Ranking variants of a helical minibinder against a bacterial phosphoesterase

The binder covers a patch of a bacterial phosphoesterase made of a short helix, neighboring loops and parts of nearby strands. Hydrophobic side chains lie there alongside acidic groups and a lysine.

Target sequence: MWLIISDTHDNIPKIRQFLDEAKRRNVTHIFHCGDVISPFALAEFLKQDCDFYGVFGNNDGEKILLNQKSSGRMKKGPAELIISKYRILMMHEPISIDAFLEANFFDFVFYGHTHKVDVRKSSKTVVLNPGDASGYLSNQATAVFLEPETGQLEVYHL

Starting binder sequence: HHISPRERRQNAALRRGIAILRQYIAEYRAEDAADAGDGSPEARAARRRRKSYIRMARNYIRKFQRIIRDNQ

The binder has 72 residues, so every higher number below belongs to the target. Its first helix runs along target residues I95 to A103, while its second reaches from the K76 loop to F100, F105 and F106. All structures here are computed rather than measured, as is each verdict on whether a mutation strengthens binding, weakens it or leaves it alone. Each step starts from the best design so far and is compared with it.

Step 1. Y53->T leaves predicted binding about the same. The tyrosine, on the second helix, lies against target K76, G77 and P78 and hydrogen bonds to that loop's backbone, whereas threonine only grazes K76 and P78. Those tyrosine contacts apparently add little here. The starting design stays.

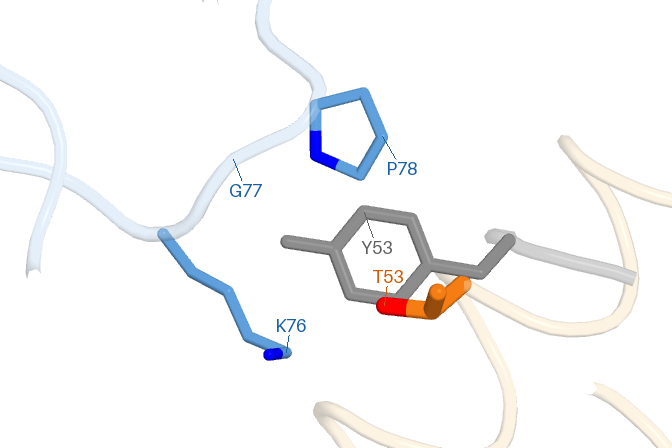
Y53->T beside target K76, G77 and P78, with the old side chain gray, the new one orange and target residues blue. Dashes in these pictures mark polar contacts in a single prediction; the description keeps to bonds found in a majority of the models.

Step 2. R49->Q is superior by the score. On the second helix, arginine has no lasting contact with the target, but glutamine rests against K76. Removing a positive charge near that lysine may ease the approach. Q49 is carried forward.

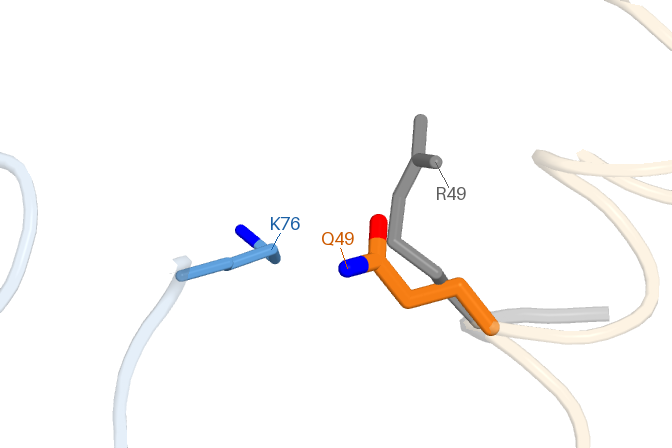
R49->Q with target K76.

Step 3. With G17->D, predicted binding is far weaker. This first-helix glycine makes a backbone hydrogen bond to target S96, and the variant cannot be placed reliably on the target. The helix probably sits too close to leave room for a side chain, so glycine stays.

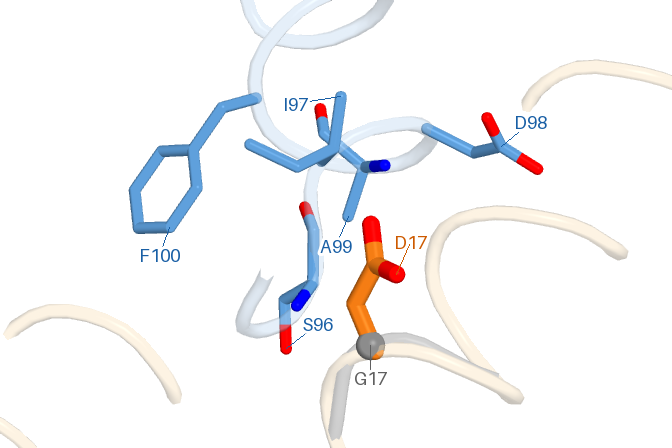
G17->D laid onto the earlier design's pose, with target S96 through F100.

Step 4. F64->I is inferior by the score. From the second helix, phenylalanine touches target A99, F100, A103 and F105, while isoleucine reaches only F105. Binder M56 gains contact with P78 and E80 as Y53 loses P78. The shorter, branched side chain seems to fill this hydrophobic patch poorly, and F64 is retained.

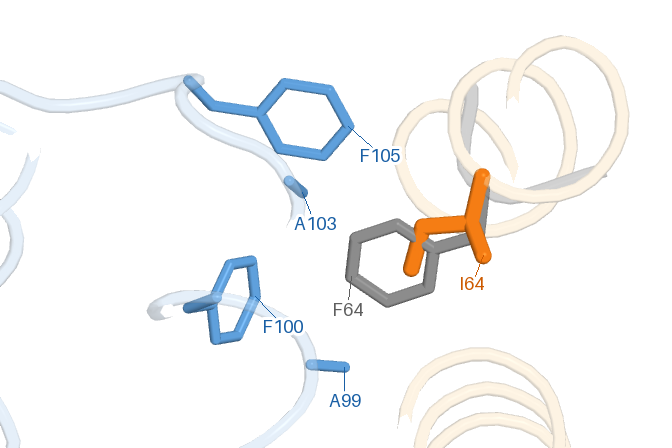
F64->I among target A99, F100, A103 and F105.

Step 5. I20->E gives stronger predicted binding. Isoleucine on the first helix only brushes target I95 and S96, whereas glutamate hydrogen bonds to the S96 backbone. A carboxylate is a good partner for a backbone amide, which plausibly explains the gain. E20 joins Q49 in the best design so far.

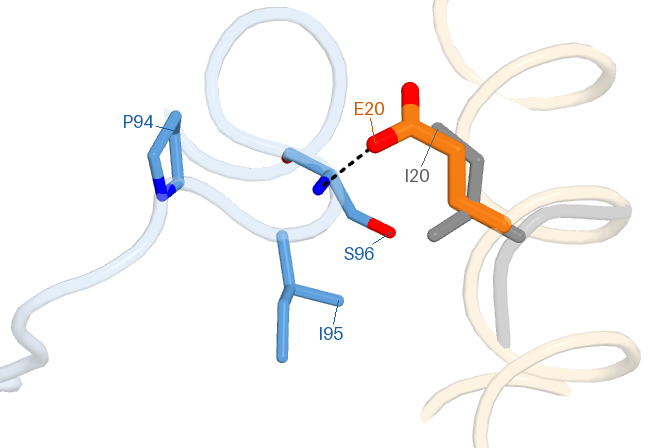
I20->E near target P94, I95 and S96.

Step 6. A13->E makes predicted binding weaker. The small first-helix alanine sits against target D98. Glutamate touches both D98 and E102, but brings its negative charge close to that of D98. Repulsion likely outweighs the added contact, and alanine stays.

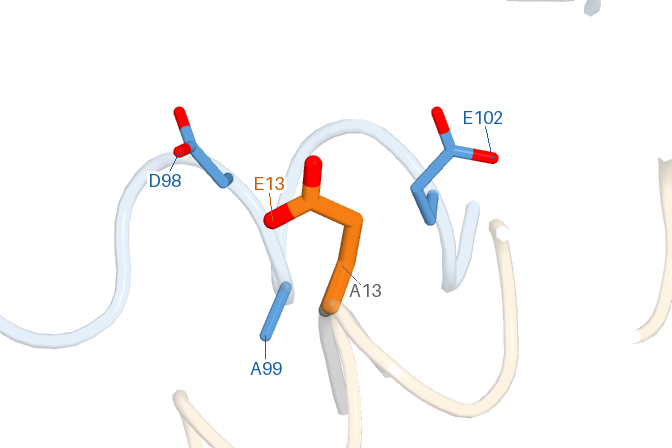
A13->E facing target D98, A99 and E102.

Step 7. R16->K/G17->L is far inferior by the score. Beforehand, binder R16 forms a salt bridge with target D98 and G17 bonds to S96; afterward, no dependable bound arrangement emerges. Crowding at position 17 would agree with step 3, though the lysine's share cannot be separated. Neither mutation is kept.

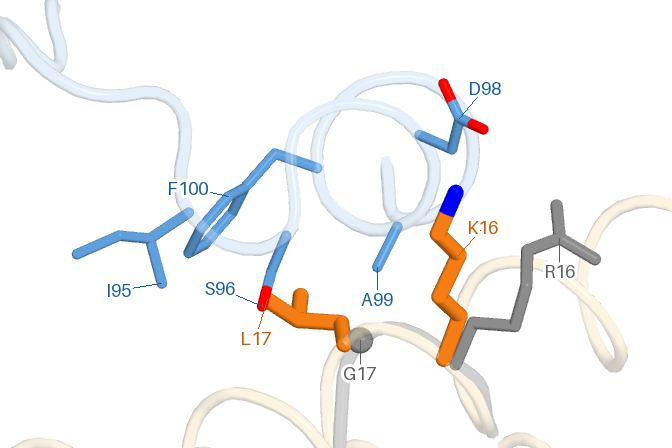
R16->K/G17->L laid onto the earlier design's pose, with target I95, S96, D98, A99 and F100.

Step 8. I67->L is about equal by the score. Near the end of the second helix, either side chain contacts target A103 and F105, and binder Q10 picks up packing against E102. This spot seems indifferent to where the side chain branches. I67 remains.

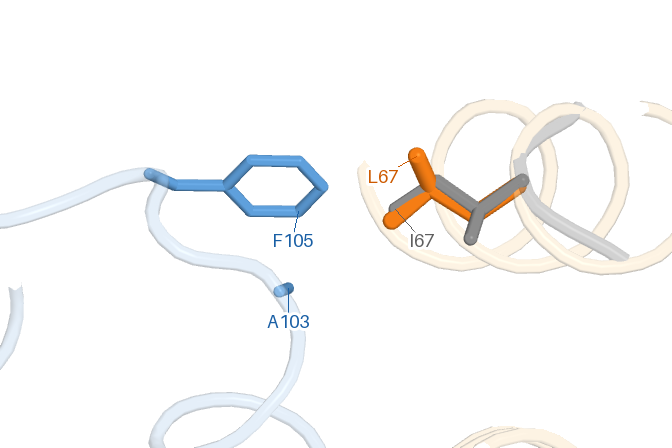
I67->L against target A103 and F105.

Step 9. For E20->Y/Y53->I, predicted binding is much weaker. Tyrosine at 20 trades the hydrogen bond to the target's S96 backbone for contact with I95. Isoleucine at 53 still touches K76, but loses G77, P78 and the backbone bond. Since threonine is tolerated at 53, position 20 is the likelier cause, although this step does not isolate it. Both mutations are dropped.

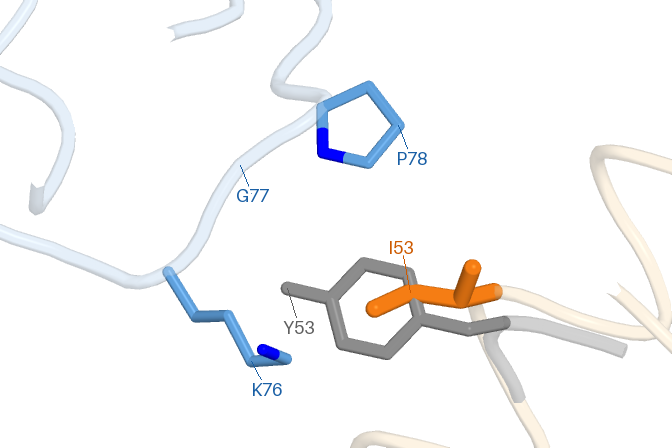
Y53->I beside target K76, G77 and P78.

Step 10. Y60->F/I67->V has little effect on predicted binding. On the second helix, F60 lacks the hydroxyl that bonds to target E80 and no longer meets F105, but it lies against E80, F100 and F106. V67 keeps F105 and gives up A103, which binder L14 now touches. Enough hydrophobic contact apparently survives, but the pair is not adopted.

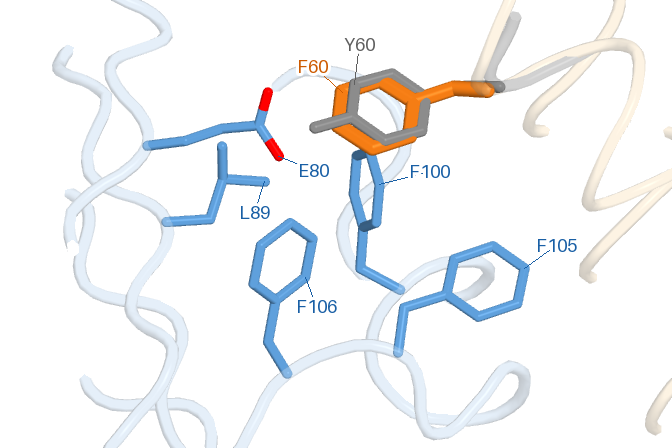
Y60->F among target E80, L89, F100, F105 and F106.

Step 11. By the score, Y53->D/N59->V is on a par with the best design so far. Aspartate replaces the tyrosine's loop packing and hydrogen bond with a salt bridge to target K76, perhaps an even exchange. Binder position 59, also on the second helix, has no persistent target contact either way, and L21 gains contact with I95. Neither mutation goes forward.

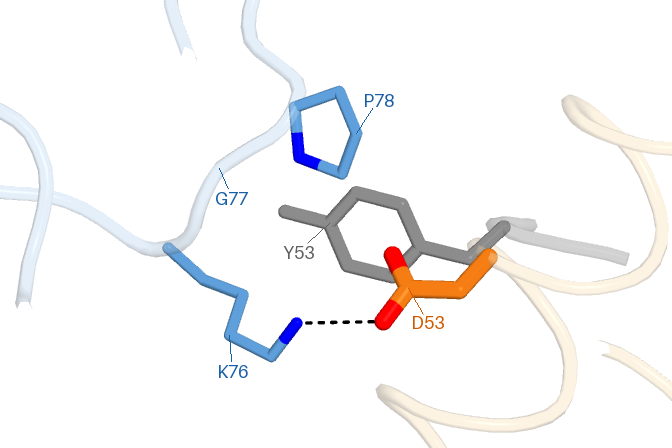
Y53->D with target K76, G77 and P78.

Step 12. Y60->F alone leaves predicted binding essentially unchanged. The ring stays against target F100 and F106 without the E80 hydrogen bond or the F105 contact, and binder L14 again reaches A103. As in step 10, the hydroxyl looks dispensable. Y60 stays in place.

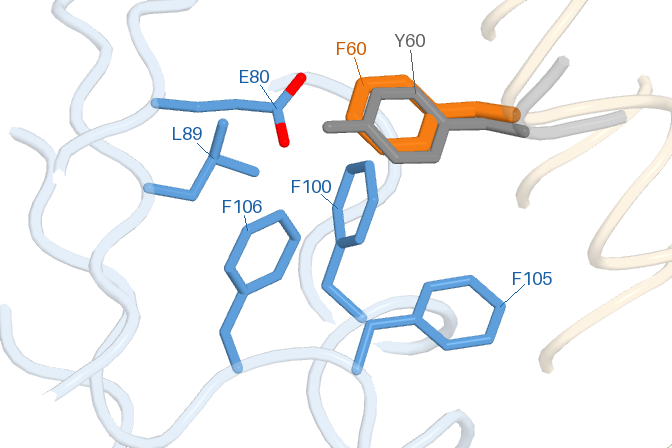
Y60->F with target E80, L89, F100, F105 and F106.

Step 13. Y60->I is inferior by the score. Isoleucine touches target F100 and F106 just as phenylalanine does, so those partners alone do not explain the difference. A flat ring may fit them better, and the variant also loses the salt bridge from binder R16 to D98. The mutation is set aside.

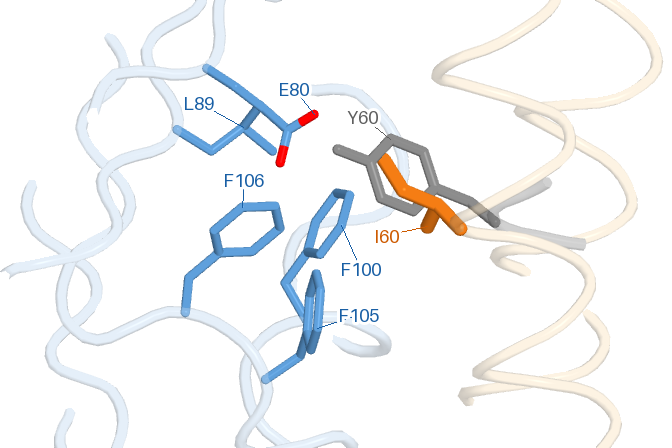
Y60->I near target E80, L89, F100, F105 and F106.

Step 14. After E20->L/F64->L, predicted binding is far weaker. Leucine at 20 merely skims target S96 and cannot replace the glutamate's hydrogen bond. Leucine at 64 retains A99 and F105 but loses F100 and A103. Steps 4 and 5 suggest that both losses could matter, and neither mutation is kept.

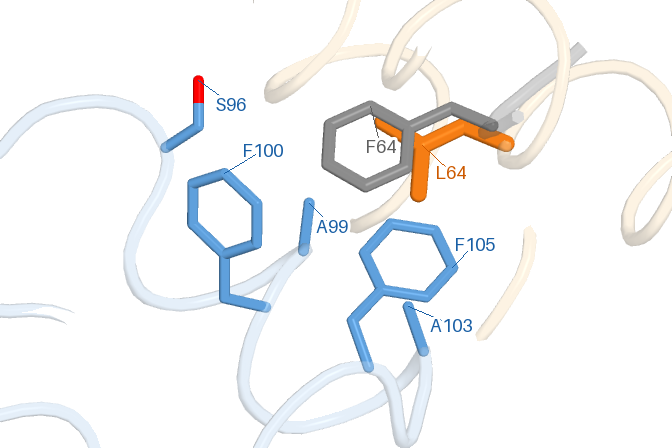
F64->L with target S96, A99, F100, A103 and F105.

Step 15. L21->N yields weaker predicted binding. The first-helix leucine lightly touches target I95 and S96; asparagine hydrogen bonds to S96, and binder E20 gains a bond there too. Elsewhere, binder Y28 loses a hydrogen bond to K76, Y60 loses F105, and K63 comes near the like-charged R87. These shifts may cost more than the new bonds return. L21 is retained.

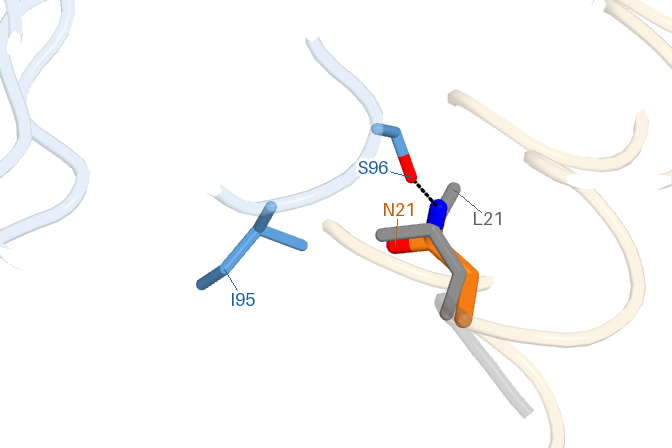
L21->N next to target I95 and S96.

Step 16. Y53->F/A57->F is superior by the score. F53 keeps the packing on target K76, G77 and P78 without the backbone hydrogen bond. One helical turn along, F57 reaches P78, where alanine has no stable contact. Binder E20 also gains I95, while Y28 loses its bond to K76. Aromatic rings pack well on proline, so fuller coverage of the loop is a plausible reason, though neither mutation is tested alone. Both are carried forward.

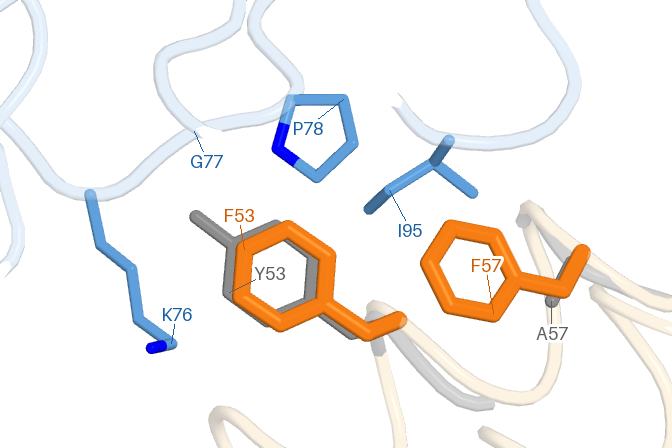
Y53->F/A57->F with target K76, G77, P78 and I95.

Step 17. Q49->H/F64->M leaves predicted binding roughly level. Histidine loses the contact with target K76, hinting that the gain in step 2 owes more to removing arginine. Methionine keeps A99, F100 and F105 but not A103, and binder A13 gains E102. The flexible methionine may cover much of the same surface as the ring. The pair is not adopted.

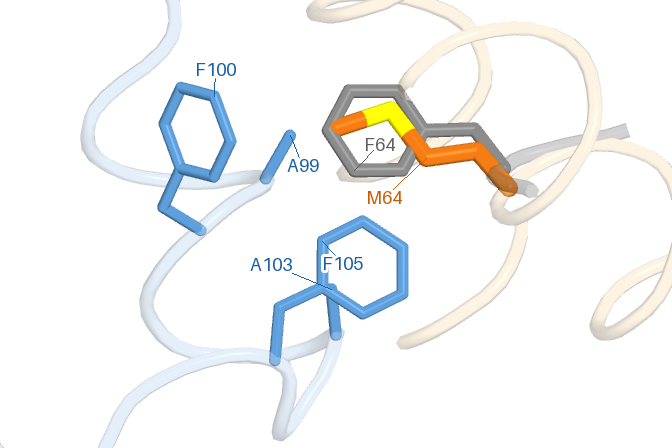
F64->M among target A99, F100, A103 and F105.

The best design overall is that of step 16, which carries I20->E/R49->Q/Y53->F/A57->F. It is far superior to the start by the score, and its interface is predicted with confidence.

Final binder sequence: HHISPRERRQNAALRRGIAELRQYIAEYRAEDAADAGDGSPEARAARRQRKSFIRMFRNYIRKFQRIIRDNQ

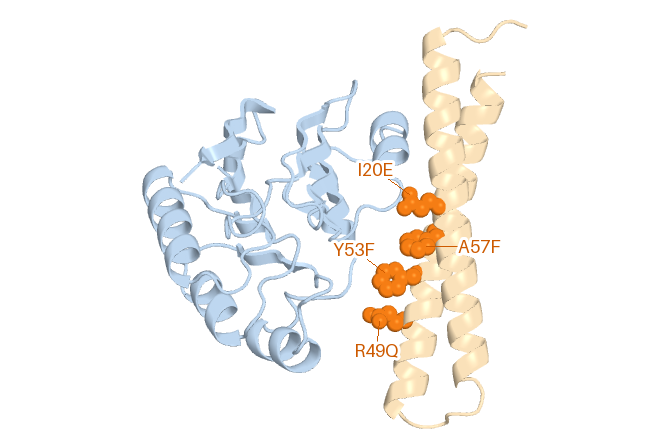
The final complex, with the target pale blue, the binder pale orange and side chains that differ from the start as orange spheres.

On the binder's first helix, the predictions favor glycine at 17 and glutamate at 20, both hydrogen bonded to target S96. Near target D98, they favor alanine over glutamate at 13, with R16 supplying a salt bridge. Binder Q10, L14 and Y24 complete this face, though none is varied.

On the second helix, the predictions favor an aromatic ring at 60 and phenylalanine, or possibly methionine, at 64 to cover the hydrophobic patch around target F100. Position 67 accepts several aliphatic side chains. Toward the target's K76 to P78 loop, they favor an uncharged residue at 49 and paired phenylalanines at 53 and 57, although 53 also tolerates smaller polar residues. The changes they count against are a side chain at 17, a negative charge at 13, asparagine at 21, isoleucine at 60 or 64, and probably any hydrophobic replacement for E20.